User: The target is the DUF427 domain-containing protein from Nonomuraea terrae.

Target sequence: MKAVAGETVVAEAANEAVVMMEGNVYFPPDSVVAGVLRDSATPYTCPWKGRAQYHDVLVGETVLNDGAWSYPDVNKSAAARVGRDFSGYVAFDGRQVRIEV

Starting minibinder: GELLKKYKKFLREKKFKRLMKKKEDLIKEYGFKNEEEFLEFVENQLEENAEDTVDILIIDYDLENLTEEQLEKLMEEFAYNMVIYYLRGGQ

The two are predicted to dock like this:
Amino acid sequence: MKAVAGETVVAEAANEAVVMMEGNVYFPPDSVVAGVLRDSATPYTCPWKGRAQYHDVLVGETVLNDGAWSYPDVNKSAAARVGRDFSGYVAFDGRQVRIEV
Amino acid sequence: GELLKKYKKFLREKKFKRLMKKKEDLIKEYGFKNEEEFLEFVENQLEENAEDTVDILIIDYDLENLTEEQLEKLMEEFAYNMVIYYLRGGQ
């Protein structure tokens, strides 16, 4: 799977390496291109996954504000529900970044 | 259990103060017709998810070390988070 912003691939992983949740594809942190994410101050907490960290996606001179998010410290109940600890995995906003299978 | 009864009482008494404080902003942002439609959505979502909220609190939090005031603040925070989660389409 690839996450693509315009013509730039910002993440790429094997299908079995991603986690699918709530219609979003969560990429392992090591599958995200270095330097494309910048932490955002946008506050959000998911009731079951935990505190989110929003990221801007940096593509050349373009900034996609809040184009991605991650859960730095996934709740224990969420990891158990999914069967994997997806802490640090990155999902992309489908309105700004497209997923190519 | 006992926490579920406390949380349901919290909801019946409409103690979700942060949602009430932000209701005009949320009505505009998410396109509700009026306050009545917004409150109906809020109450339905919170009631429908009350058992899941309590389960998360029991598993992921150290409730024995909380005062009643701290527990009520945590319940208020979860009610807010739950409504925002559904408004954002389950991120």

Reply: All structures and outcomes here are computed, so any change in binding is a prediction rather than a measurement.

User: The first round edits the binder with Leu4Met/Met82Val. Leu4 has no steady target contact, and Met82 rests on target Pro47. What happens?

Reply: The variant is superior by the score and becomes the incumbent. Val82 keeps the Pro47 contact, while Met4 makes none. Binder Asn81 replaces Phe78 against Pro47, binder Asp60 reaches target Lys76, and binder Asp52 forms a salt bridge with target Arg81. Compact valine may fit the proline better, though neither edit is tested alone.

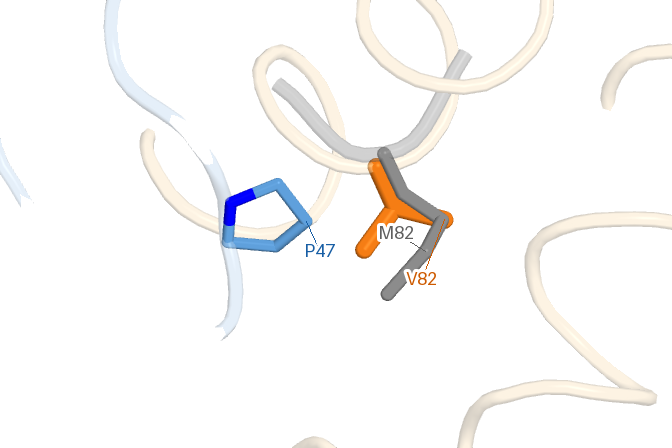
Met82Val beside target Pro47, with the old side chain gray, the new one orange and target residues blue. Each close-up shows one of several predicted models, with close polar atoms joined by dashes; the discussion ignores those that don't recur across predictions.

User: Next is Ile56Tyr/Asn81Leu. Ile56 packs against target Trp48, and Asn81 against target Thr45 and Pro47.

Reply: This is far inferior by the score. Tyr56 touches Pro47 and Trp48 and hydrogen-bonds to target Arg81, while Leu81 keeps its neighbors. The Asp52 salt bridge disappears, so the larger ring may disturb that corner.

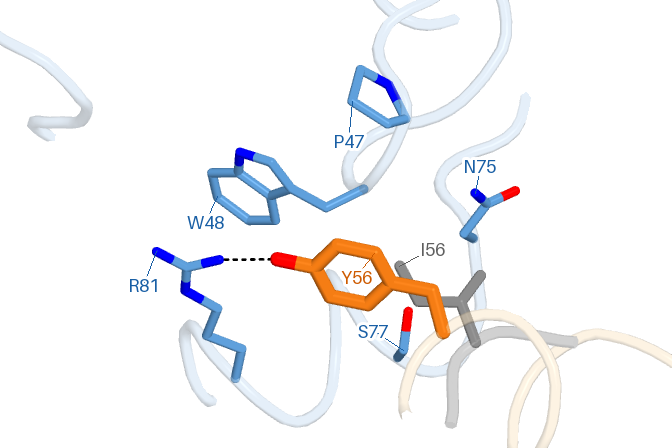
Ile56Tyr near target Pro47, Trp48 and Arg81.

User: What about Ile56Gln/Ile59Asn? These isoleucines lie against target Trp48 and Ser77, respectively.

Reply: By the score, it is far inferior. Gln56 stays on Trp48 and hydrogen-bonds to Ser77, but Asn59 only grazes target Lys76. The salt bridge goes, as does binder Asp60's hydrogen bond to the Lys76 backbone. Polar amides probably replace this hydrophobic packing poorly.

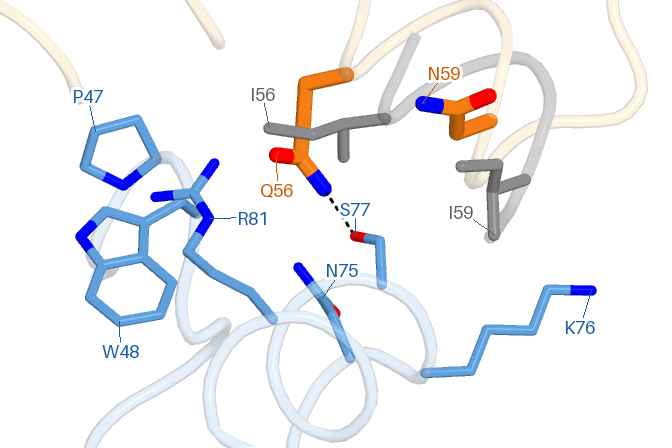
Ile56Gln/Ile59Asn near target Trp48, Lys76 and Ser77.

User: And Ile56Thr/Val82Ala, at the residues touching target Trp48 and Pro47?

Reply: The pair is far inferior by the score. Thr56 merely brushes the target. Ala82 still meets Pro47, but binder Asn81 no longer does. The smaller side chains likely leave the interface underfilled.

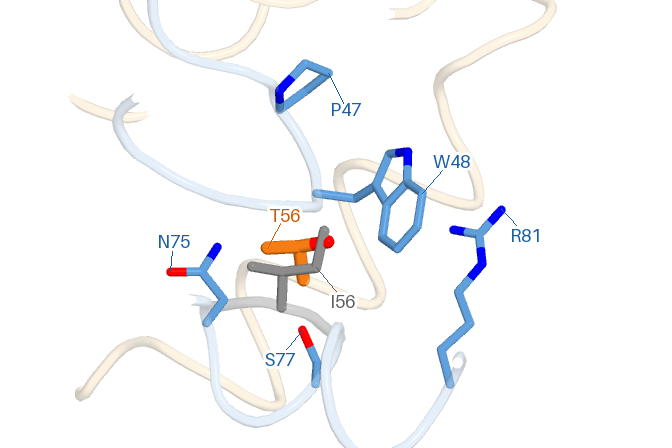
Ile56Thr near target Pro47, Trp48, Asn75 and Ser77.

User: Now Asn81Glu/Gly90Lys. Asn81 sits on target Thr45 and Pro47, and Gly90 skims target Glu22.

Reply: The result is inferior by the score. Glu81 retains both contacts and Lys90 packs against Glu22, while binder Gln91 leaves target Tyr44. A charge beside the proline may be costly, or the tail may need glycine's flexibility.

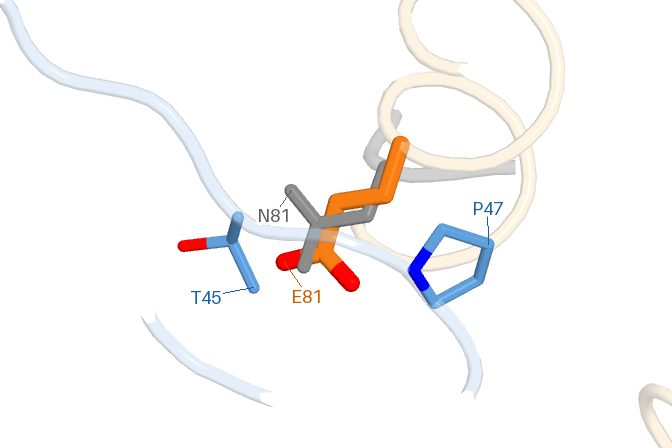
Asn81Glu beside target Thr45 and Pro47.

User: How does Glu29Lys/Thr53Ser fare? Neither old residue steadily touches the target.

Reply: It is superior by the score and takes over as incumbent. The new residues make no steady contact either. Elsewhere, binder Arg88 gains a hydrogen bond to target Tyr54 and binder Phe78 returns to Pro47, while the Asp60 packing on Lys76 and Gln91 packing on Tyr44 lapse. Any benefit seems indirect.

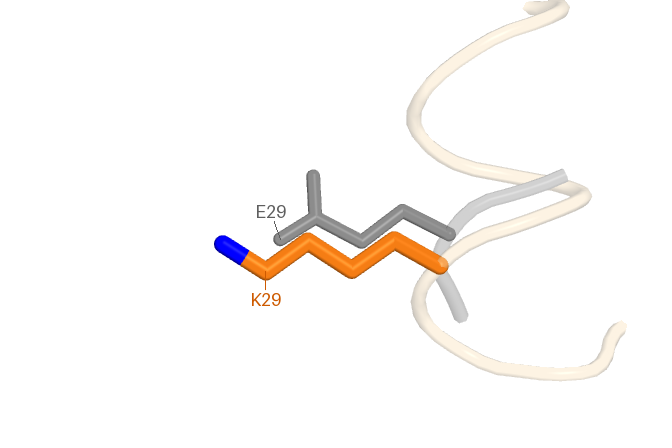
Glu29Lys, with no target residue close enough to draw.

User: Then comes Ile59Val/Tyr80Lys. Ile59 leans on target Ser77, and Tyr80 has no stable target partner.

Reply: This is far inferior by the score, and the binder cannot be placed confidently. Losing the aromatic ring might unsettle the binder's own packing, but this round cannot separate the edits.

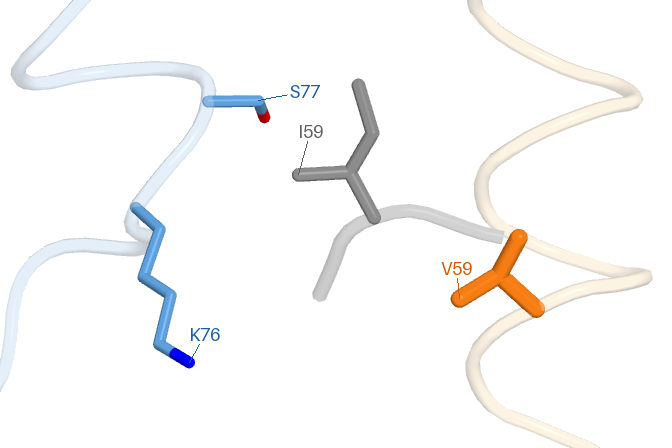
Ile59Val, overlaid on the earlier pose, near target Lys76 and Ser77.

User: What of Ile27Val/Ile59Val? Ile27 lacks steady target contact, and Ile59 again starts on Ser77.

Reply: It is about level by the score, so the incumbent stays. Val59 still packs on Ser77, and Val27 remains off the interface. Valine appears tolerated at 59, which points to Tyr80Lys as the previous round's problem.

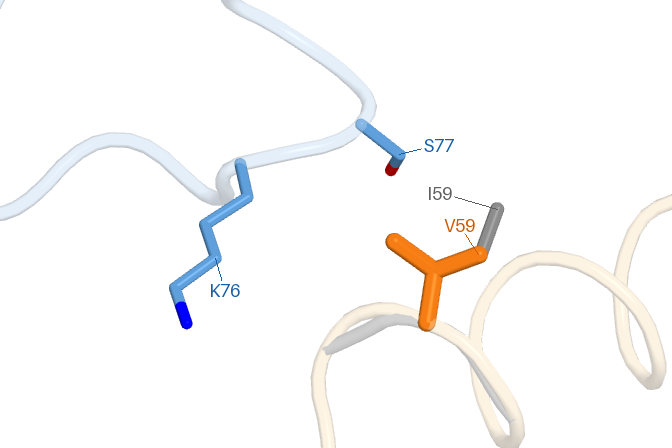
Ile59Val beside target Lys76 and Ser77.

User: Consider Phe10Leu/Leu39Phe, in the first and third helices, neither with a steady target contact.

Reply: By the score, the swap is inferior. Neither replacement engages the target, so contacts offer no explanation. Altered packing within the binder is possible.

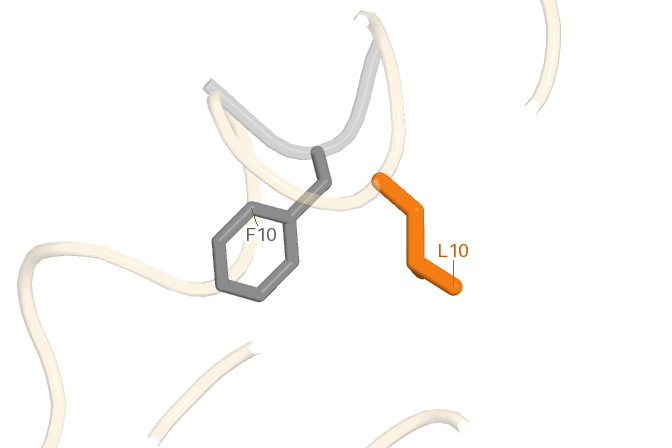
Phe10Leu, with no target residue within drawing range.

User: And Lys15Ala/Glu24Asp? Lys15 is in a loop and Glu24 in the second helix, both without lasting target contact.

Reply: The variant is far inferior by the score. Both positions stay off the interface, leaving the drop unexplained, although aspartate generally suits helices less than glutamate does.

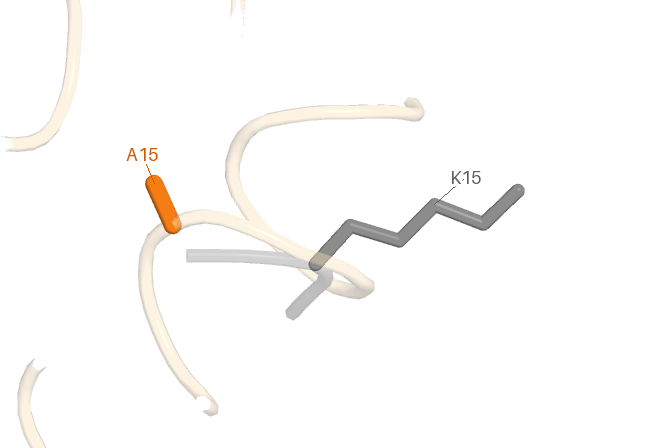
Lys15Ala, with the old binder overlaid on the new pose and no target residue nearby.

User: Next, Asp60Tyr/Gly90Tyr. Asp60 packs on target Asn75 and Ser77, hydrogen-bonding to Ser77 and the Lys76 and Ser77 backbone. Gly90 grazes target Glu22.

Reply: It is far inferior by the score, with no reliable pose. A small carboxylate suits the exposed backbone amides at the start of a target helix, and tyrosine probably cannot substitute. Gly90Tyr may also contribute.

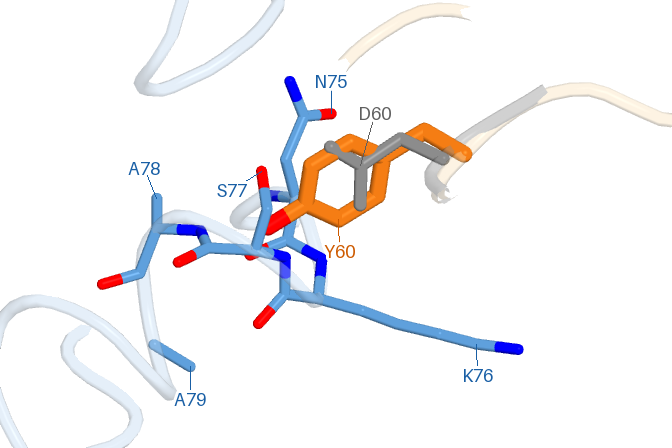
Asp60Tyr, overlaid on the earlier pose, near target Asn75, Lys76 and Ser77.

User: What about Arg88Ala/Gln91Glu? Arg88 packs on target Tyr44, and Gln91 on target Trp69. Both hydrogen-bond to target Tyr54, and Gln91's backbone bonds to target Lys49 and Tyr71.

Reply: That pair is far inferior by the score. Ala88 loses hold of the target, whereas Glu91 preserves glutamine's contacts and adds Tyr44. The missing arginine is the likelier cause, though the new negative charge could matter.

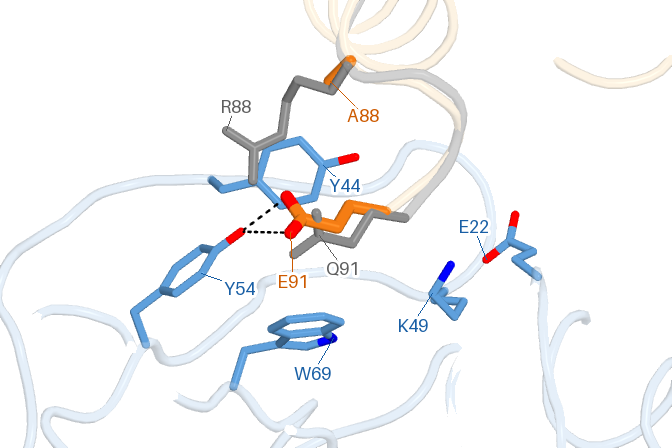
Arg88Ala/Gln91Glu near target Tyr44, Lys49, Tyr54 and Trp69.

User: Now Asp25Glu/Phe41Lys, in the second and third helices. Neither old residue makes steady target contact.

Reply: This one is superior by the score and is the new incumbent. Both replacements stay off the interface, and binder Ile84 loses target Tyr44, so contacts do not explain the gain. Glutamate and lysine may favor the helical fold.

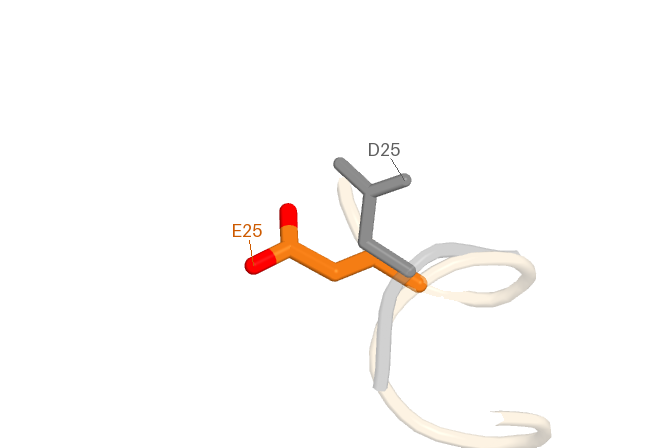
Asp25Glu, with no target residue near enough to show.

User: How about Asn81Asp/Val82Met? Both old residues touch target Pro47, and Asn81 also meets Thr45.

Reply: By the score, it is far inferior. Those contacts persist, and binder Ile84 regains Tyr44. Burying a charge may hurt, and restoring methionine may undo the first round's gain.

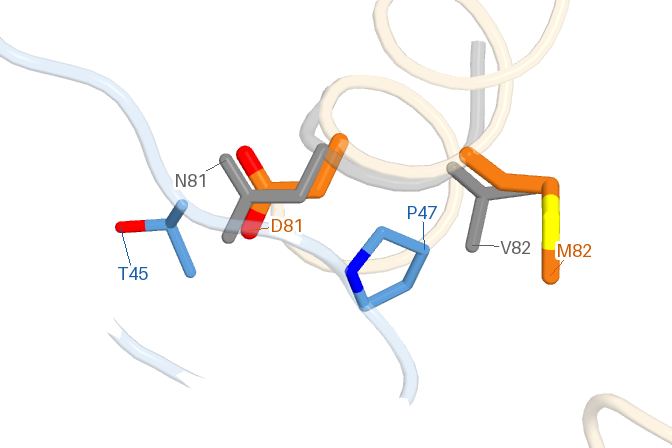
Asn81Asp/Val82Met beside target Thr45 and Pro47.

User: And Asp60Trp/Arg88Leu? Asp60 hydrogen-bonds to target Lys76 and Ser77, while Arg88 engages target Tyr44 and Tyr54.

Reply: The design is far inferior by the score, and its placement is uncertain. Removing polar anchors from two separate patches plausibly explains this.

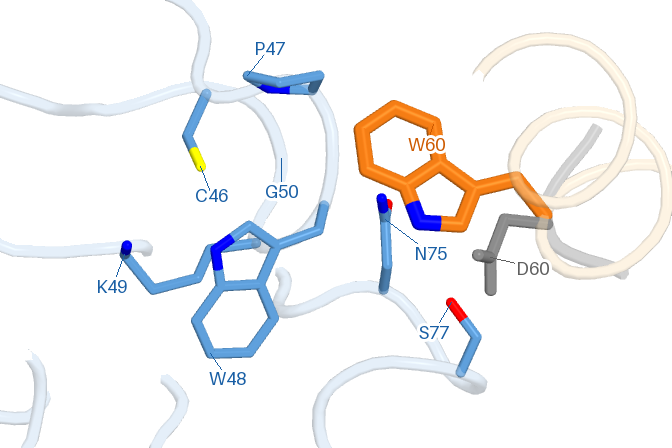
Asp60Trp, overlaid on the earlier pose, near target Trp48, Asn75 and Ser77.

User: What happens with Asp60Gln/Gln91Met? Asp60 holds target Asn75, Lys76 and Ser77, and Gln91 meets target Lys49, Tyr54, Trp69 and Tyr71.

Reply: It proves far inferior by the score, with no trustworthy pose. Glutamine lacks aspartate's charge and short reach, and methionine hydrogen-bonds poorly, so either edit could be responsible.

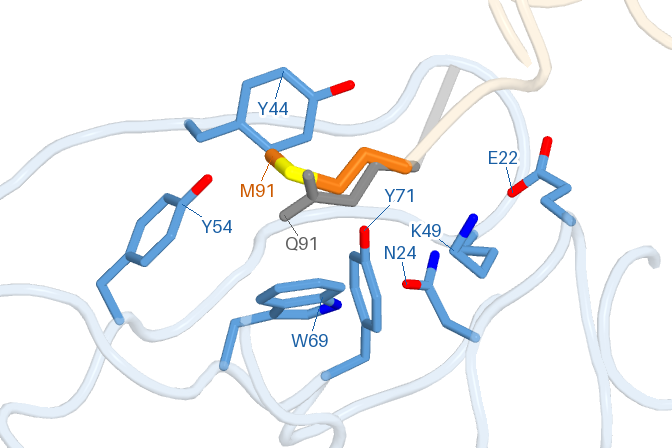
Gln91Met near target Lys49, Tyr54, Trp69 and Tyr71.

User: Take Ile56Leu/Val82Lys, where Ile56 rests on target Trp48 and Val82 on target Pro47.

Reply: This is far inferior by the score. Both contacts survive, but binder Asn81 slips off Pro47. Lysine probably suits that nonpolar ring poorly, and leucine's different branching may matter too.

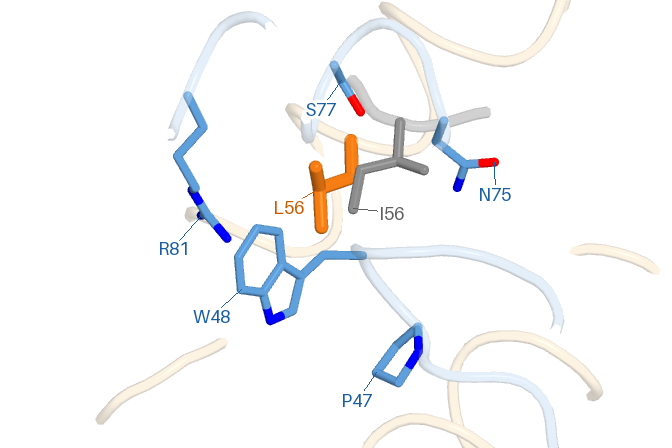
Ile56Leu near target Pro47, Trp48 and Ser77.

User: Which design is best overall?

Reply: The one carrying Leu4Met/Asp25Glu/Glu29Lys/Phe41Lys/Thr53Ser/Met82Val. It is far superior to the start by the score, with a confidently predicted interface.

Final sequence: GELMKKYKKFLREKKFKRLMKKKEELIKKYGFKNEEEFLEKVENQLEENAEDSVDILIIDYDLENLTEEQLEKLMEEFAYNVVIYYLRGGQ

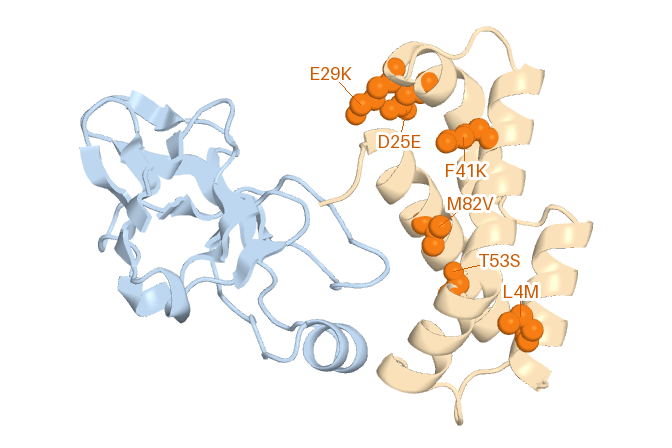
The final complex, with the target pale blue, the binder pale orange and changed side chains as orange spheres.

User: What does this target want from a binder?

Reply: The predictions favor hydrophobic packing around target Pro47 and Trp48, from binder Ile56, Phe78 and compact Val82, with neutral Asn81 alongside. Binder Tyr85, never edited, packs there too and hydrogen-bonds to target Glu22 and Trp48.

Polar anchors flank this patch. Binder Asp60 supplies a short carboxylate for target Lys76 and Ser77, with isoleucine or valine at 59 beside it. Binder Arg88 and Gln91 offer long hydrogen-bonding side chains to target Tyr54 and pack on its aromatic neighbors.

The predictions disfavor replacing Ile56, Asp60 or Arg88, putting charges at 81 or 82, and swapping Tyr80 for lysine, although paired edits leave individual blame uncertain. Positions off the interface also matter, and extra contacts alone do not ensure better predicted binding.